The target is an enoyl-ACP reductase-like protein from Nocardia.

Target sequence: MTTMRGVCEHTEGKHFTVNAIDPGAGLRRAFDGKLFEEVPPFTVLGAQIQAPDLDALHGACTFTGTVGPQQLSMVFDSATRISGHIVPALDREWALAGEGYWRAEF

Starting nanobody (VHH), numbered sequentially along the chain: QVQLQESGGGLVQPGGSLRLSCAASGSISRILAMGWYRQTPGNQRELVATIFDDDGTTYADSLKGRFTISRENAENTVYLQMNSLKPEDTAIYYCKYWNLSPGVRIEEYWGQGTQVTVSS

A model of the two together, with the target as the first chain:
Amino acid sequence: MTTMRGVCEHTEGKHFTVNAIDPGAGLRRAFDGKLFEEVPPFTVLGAQIQAPDLDALHGACTFTGTVGPQQLSMVFDSATRISGHIVPALDREWALAGEGYWRAEF
Amino acid sequence: QVQLQESGGGLVQPGGSLRLSCAASGSISRILAMGWYRQTPGNQRELVATIFDDDGTTYADSLKGRFTISRENAENTVYLQMNSLKPEDTAIYYCKYWNLSPGVRIEEYWGQGTQVTVSS
Repeated sequence: MTTMRGVCEHTEGKHFTVNAIDPGAGLRRAFDGKLFEEVPPFTVLGAQIQAPDLDALHGACTFTGTVGPQQLSMVFDSATRISGHIVPALDREWALAGEGYWRAEF
Repeated sequence: QVQLQESGGGLVQPGGSLRLSCAASGSISRILAMGWYRQTPGNQRELVATIFDDDGTTYADSLKGRFTISRENAENTVYLQMNSLKPEDTAIYYCKYWNLSPGVRIEEYWGQGTQVTVSS
């Protein structure tokens, strides 16, 4: 089990990113992804991220989840989970789905 | 800027105990995690323990049960209680903070290190 903290950002289009610290590995990890459907912009400051192992944090992944009114909750096909409070709040709950790529950053 | 001040290191006999402290000062906005690492000459720094902003903790497997990380929120201070010390624990111990800046950037700060020596 790998525990991280990070920032999730969706500011325009269908682009979705996560930037995370991985204290156990002594590095950062990033996810660059795209949403299958547009949702309103949001940010999660201090997202809670848990992965079952280090292999889950490398390479191509898909994800599903929900965002809004006040929370993000999502899970990757690798079983990595991300949750946290969003800013700004949204008017309702929106479905999230997409794909992208995890990488380590030194 | 954030400045970290470590204290509590020193010379101790095998089986003894030490408590390390690391206090942060300066422009702190939101601490995501605090941790302790250690380093011996010629080797990379290795994780000892991490404490997150929800008080969740992680430890290096070889140190479980002997070391305890804790924090004091009001003082932005992290502690490492080290019990049952062994000569193999001799190292420079560094604290590390991860701070989320107002610009949504994760900043990392290291302390200067404090020497721990376990010797008869």

All structures and binding outcomes described here are computational predictions, and none has been measured.

## Mutant 1

R30N+I106A alters the binder's CDR1 and CDR3. R30 rests against target L45, while I106 contacts target I21 and R28 and hydrogen-bonds to R28 through its backbone. The mutant ranks far worse than its parent, the starting design. It cannot be placed reliably, perhaps because both shorter side chains give up contact surface.

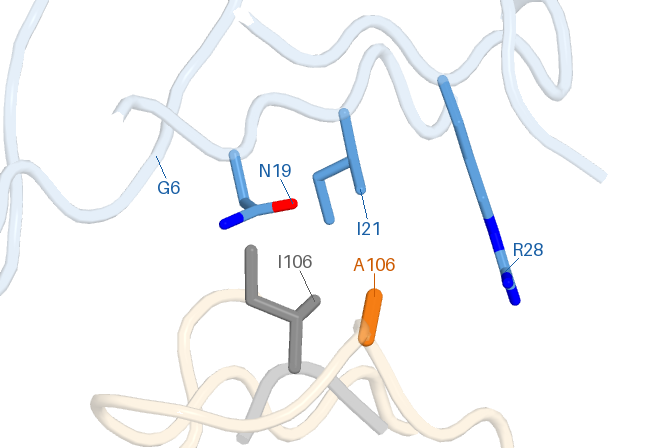
I106A near target N19, I21 and R28, with the old side chain gray, the new one orange and target residues blue. Each close-up shows one of several predicted models, with close polar atoms joined by dashes; a bond that most other predictions lack is treated as absent in the text.

## Mutant 2

L100I+I106A pairs the same truncation with a change to CDR3 residue L100, which touches target L45. The modelled interface deteriorates sharply, leaving no dependable pose. Suspicion falls on the shared I106A, although it is never tested alone.

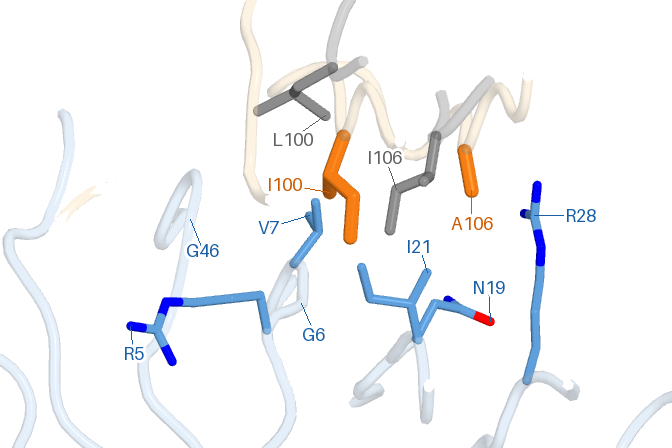
L100I+I106A laid onto the parent's pose, near target V7, I21 and R28.

## Mutant 3

F52H+V104D replaces CDR2 residue F52, which lies against target R5 and P23, and CDR3 residue V104, which meets target V7 and L45. The pair is predicted to weaken binding greatly. The binder adopts a different pose: H52 contacts target K34 and F36 and hydrogen-bonds to E99, while D104 forms a salt bridge with target R92. Making both hydrophobic positions polar probably disfavors the original site.

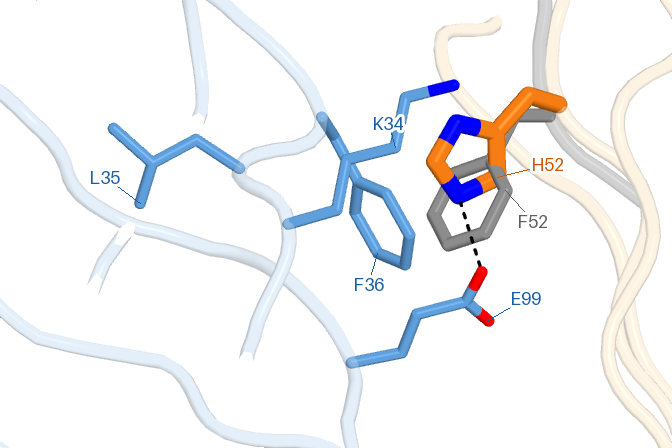
F52H near target K34, F36 and E99, with the parent laid onto the new pose.

## Mutant 4

L100Q+E108N changes the leucine beside target L45 and the CDR3 glutamate that forms a salt bridge with target R28. The mutant is predicted to be strongly deleterious. Its placement is uncertain, plausibly reflecting the loss of both a nonpolar contact and a charge pair.

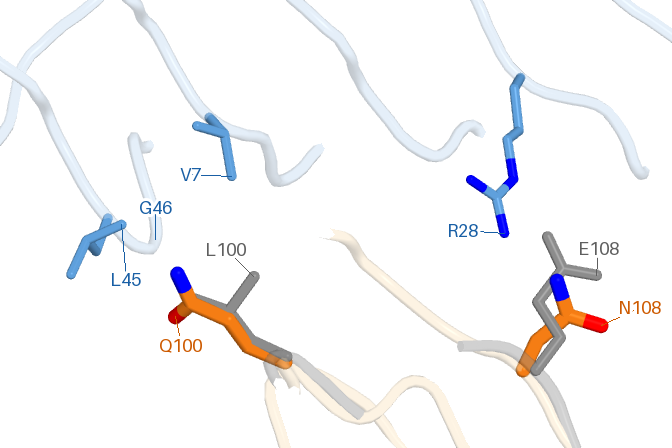
L100Q+E108N laid onto the parent's pose, near target R28 and L45.

## Mutant 5

A33F+V104K enlarges CDR1 residue A33, which only grazes target I21, and puts a charge in place of the valine beside target V7 and L45. It ranks far below the parent. No reliable pose emerges, and either larger side chain may be hard to accommodate.

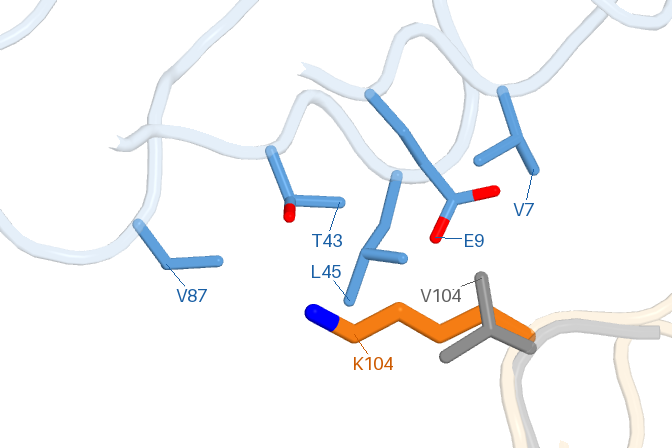
V104K laid onto the parent's pose, near target V7, E9 and L45.

## Mutant 6

T50E+W98V alters two binder residues that contact target P23: T50 in CDR2 and W98 in CDR3, which also reaches target I21. The mutations are predicted to destabilize the complex severely, and no convincing arrangement is found. This nonpolar patch likely suits a broad ring better than a small valine with a carboxylate nearby.

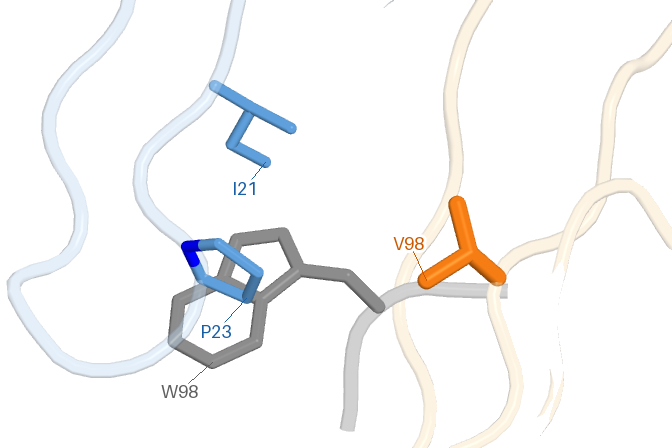
W98V beside target I21 and P23.

## Mutant 7

D54E+W98F lengthens the CDR2 aspartate paired with target R5 and shrinks the ring over target I21 and P23. The modelled interface deteriorates greatly, with no trustworthy pose. Since charge and aromaticity are preserved, exact reach or shape may matter at one or both positions.

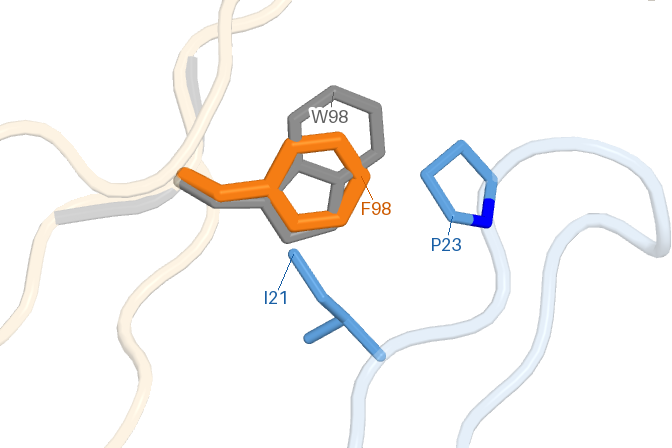
W98F laid onto the parent's pose, beside target I21 and P23.

## Mutant 8

L32F+A33K adds bulk to adjacent CDR1 residues: L32 touches target R5, and A33 sits at the edge of target I21. Predicted binding is much weaker. The binder's position is unresolved; crowding is possible, as is an unfavorable lysine charge near target R5.

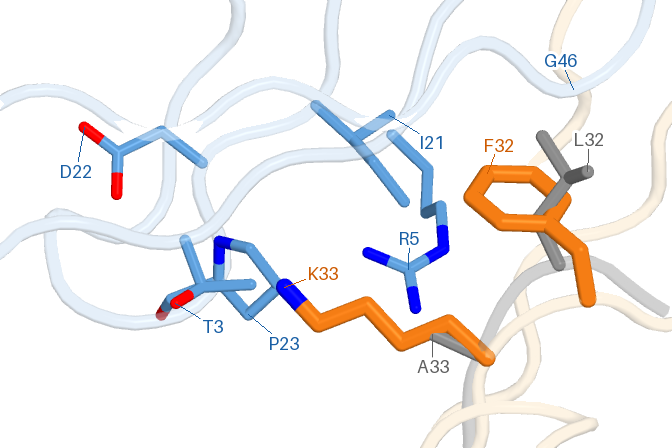
L32F+A33K laid onto the parent's pose, near target R5, I21 and P23.

## Mutant 9

F52I+I106L swaps hydrophobic residues at the contacts with target R5 and P23 (F52) and target I21 and R28 (I106). This mutant ranks far worse and lacks a credible binding mode. Hydrophobicity alone appears insufficient, and the flat ring of F52 may be the missing feature.

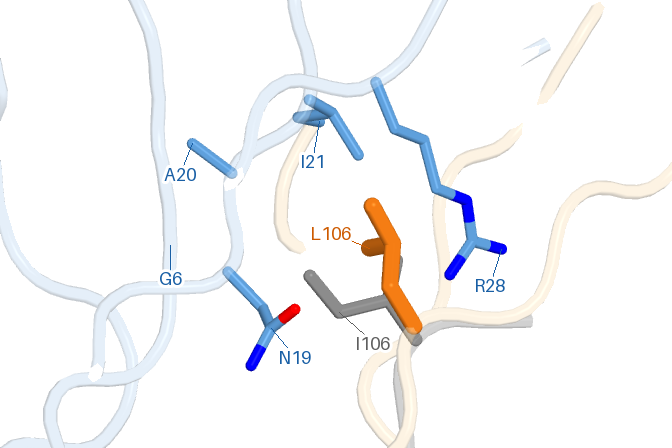
I106L laid onto the parent's pose, near target N19, I21 and R28.

## Mutant 10

V104G+I106Q removes the CDR3 side chain beside target V7 and L45 and places an amide at the position facing target I21 and R28. The modelled interface improves, and this mutant becomes the parent.

Q106 hydrogen-bonds to target N19 and the backbone of target R29, and contacts target R28 and E105. G104 only brushes target N19, and the hydrogen bond from binder framework residue Y37 to the target P23 backbone disappears. Glutamine's hydrogen bonds probably suit these polar strand positions, while glycine may let the loop settle, but their contributions cannot be separated.

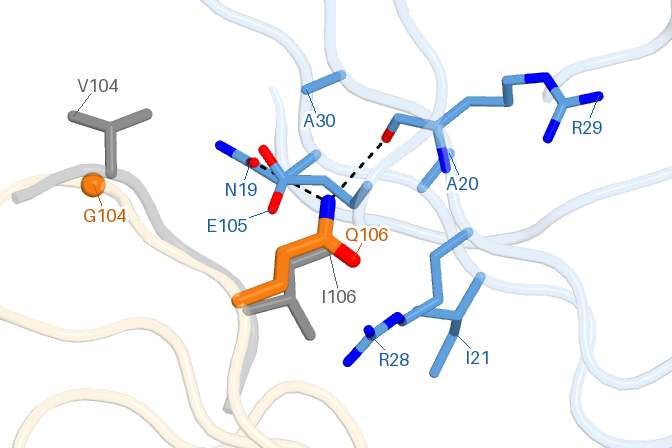
V104G+I106Q near target N19, R28 and R29, with the previous parent laid onto the new pose.

## Mutant 11

R30D+D53Q acts on the new parent, where R30 contacts target V7 and forms a salt bridge with target E9. CDR2 residue D53 touches target L45 and hydrogen-bonds to the target G46 backbone. The pair is predicted to be highly deleterious.

D30 makes no lasting target contact, and Q53 keeps only L45, although binder L32 gains contact with target N19. Reversing the charge opposite E9 is a likely cause.

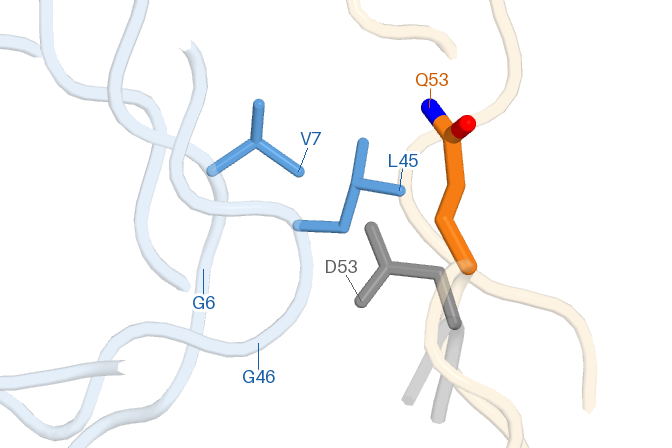
D53Q near target L45 and G46.

## Mutant 12

F52V+D54T shrinks F52, now against target R5, I21 and P23, and neutralizes D54, which pairs with target R5 and touches G46. The modelled interface deteriorates markedly.

V52 no longer reaches I21, T54 has no persistent partner, and the pose shifts. Binder L32 also loses target I21, framework L47 loses target P23, and D53 loses its hydrogen bond to target G46. The ring and salt bridge may together hold neighboring contacts in register.

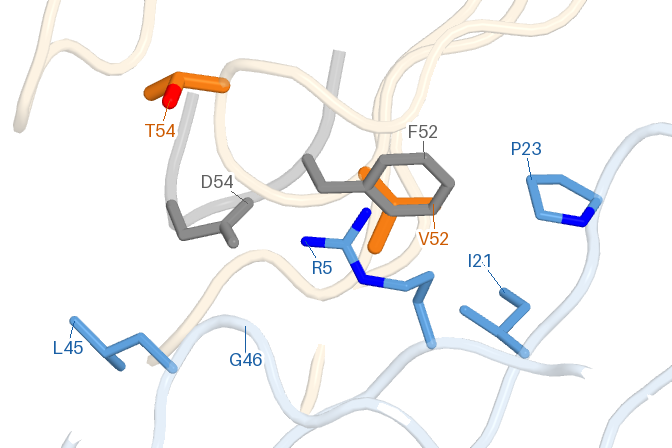
F52V+D54T near target R5, I21, P23 and G46.

## Mutant 13

F52E+E107W replaces the same ring with an acid and enlarges CDR3 residue E107, which scarcely meets target R28. The complex is predicted to be greatly destabilized, and its geometry is uncertain. Despite the nearby target R5, a carboxylate is probably a poor partner for target I21 and P23.

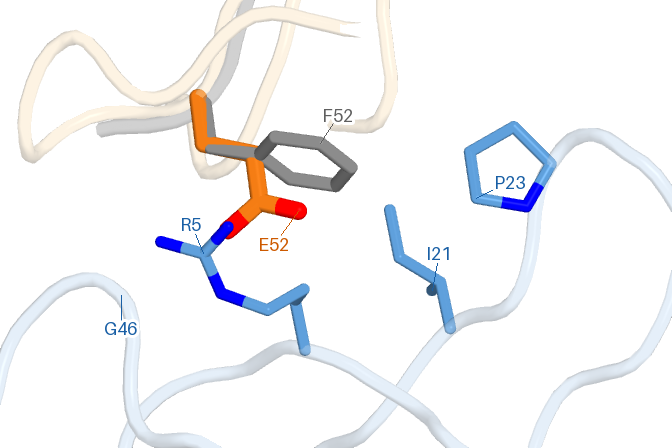
F52E laid onto the parent's pose, near target R5, I21 and P23.

## Mutant 14

R30K+D53E preserves the charges of the arginine paired with target E9 and the aspartate bonded to the target G46 backbone. It ranks worse than the parent.

K30 retains the salt bridge and touches target L45 instead of V7. E53 contacts L45 but loses the hydrogen bond. The retained charge pair may explain why the decline is smaller than with R30D+D53Q.

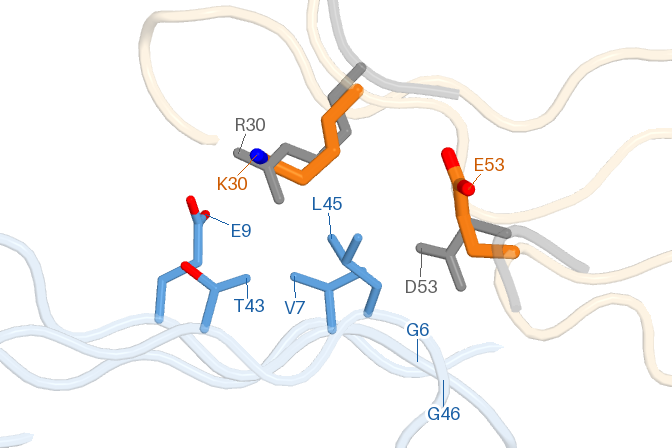
R30K+D53E near target V7, E9, L45 and G46.

## Mutant 15

F52M+Q106R changes the ring over target R5, I21 and P23 and the amide bonded to target N19 and R29. The mutant is predicted to weaken binding substantially, and no pose is well supported. Methionine lacks a flat aromatic face, and arginine may be repelled by target R28.

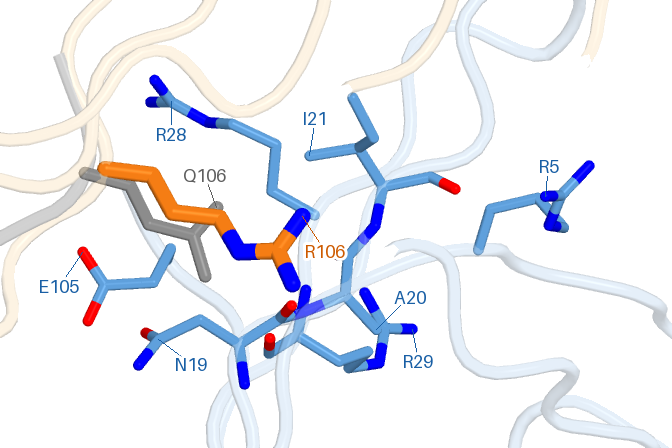
Q106R laid onto the parent's pose, near target N19, R28 and R29.

## Mutant 16

D53N+L100Y neutralizes the aspartate beside target L45 and G46 and enlarges L100, which in this parent touches target N19. The pair is predicted to be beneficial and is carried forward.

Y100 spans target V7, E9 and N19. Binder L32 gains contact with target G6 and N19, and the G104 backbone hydrogen-bonds to target R103. N53 keeps L45 but loses the bond to G46, so that bond appears dispensable here. Tyrosine's wider coverage of the strands may account for the gain, though neither mutation is isolated.

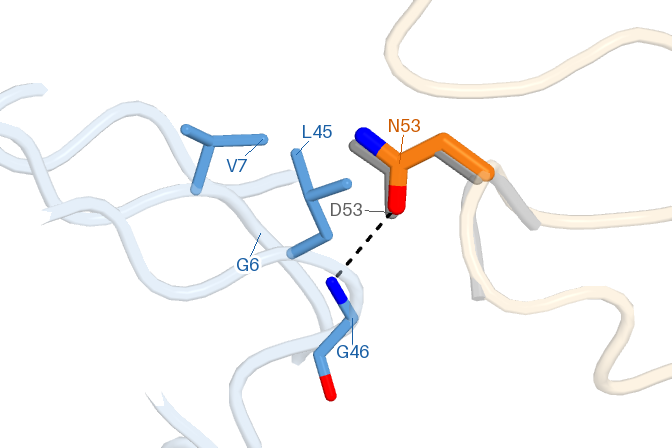
D53N near target V7, L45 and G46.

## Mutant 17

D54M+G104A replaces the aspartate that pairs with target R5 and touches G46, and adds a methyl group to the glycine bonded to target R103. It ranks far worse.

M54 contacts target L45 without a salt bridge, and A104 merely skims target N19, R103 and E105. Binder Y37 regains its bond to the target P23 backbone, but L32 loses target N19 and Q106 loses target F106. Losing the charge pair and the G104 backbone bond probably outweighs the gains.

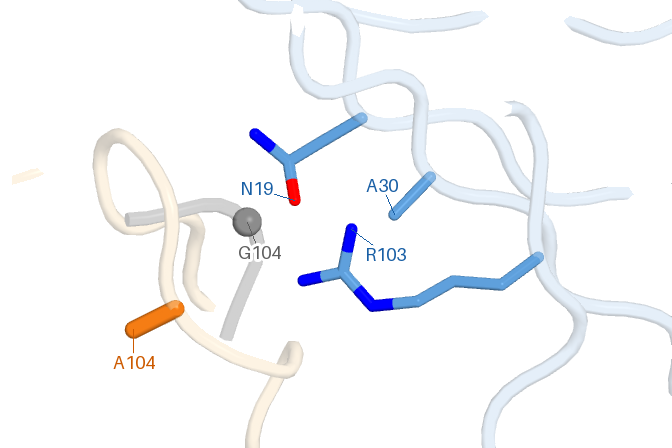
G104A near target N19, A30 and R103.

## Final design and target preferences

The best design is mutant 16, carrying D53N+L100Y+V104G+I106Q. It ranks far better than the start, and its interface is predicted with confidence.

Final sequence: QVQLQESGGGLVQPGGSLRLSCAASGSISRILAMGWYRQTPGNQRELVATIFNDDGTTYADSLKGRFTISRENAENTVYLQMNSLKPEDTAIYYCKYWNYSPGGRQEEYWGQGTQVTVSS

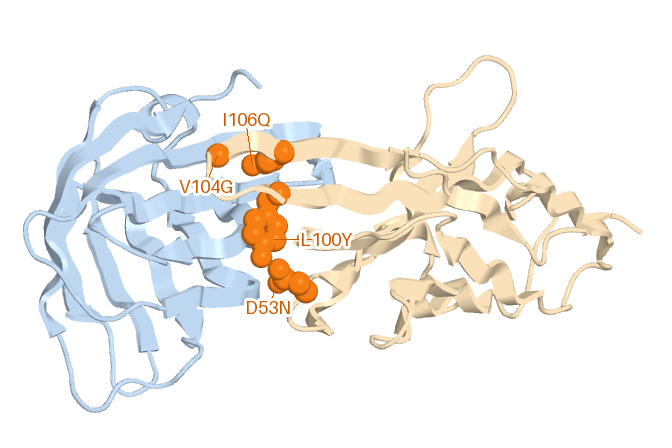
The final complex, with the target pale blue, the binder pale orange and side chains that differ from the start as orange spheres.

Because every mutant combines two changes, preferences at single positions are inferences. The predictions favor a nonpolar center, with binder F52 and W98 over target I21 and P23, supported by L32 and L47. Around it they favor complementary charges: binder R30 with target E9, D54 with target R5, and E108 with target R28. In CDR3 they favor tyrosine at 100 across target V7, E9 and N19, glycine at 104 near target R103, and glutamine at 106 to hydrogen-bond with target N19 and the R29 backbone. Beside target L45, binder position 53 accepts a short aspartate or asparagine.

The predictions argue against replacing F52, W98 or D54, even conservatively, and against removing the positive charge at binder position 30. They also disfavor bulk at 33, longer side chains at 53, and charge at 104 or arginine at 106. Binder R105 remains close to the like-charged target R103, a possible liability that no mutant tests.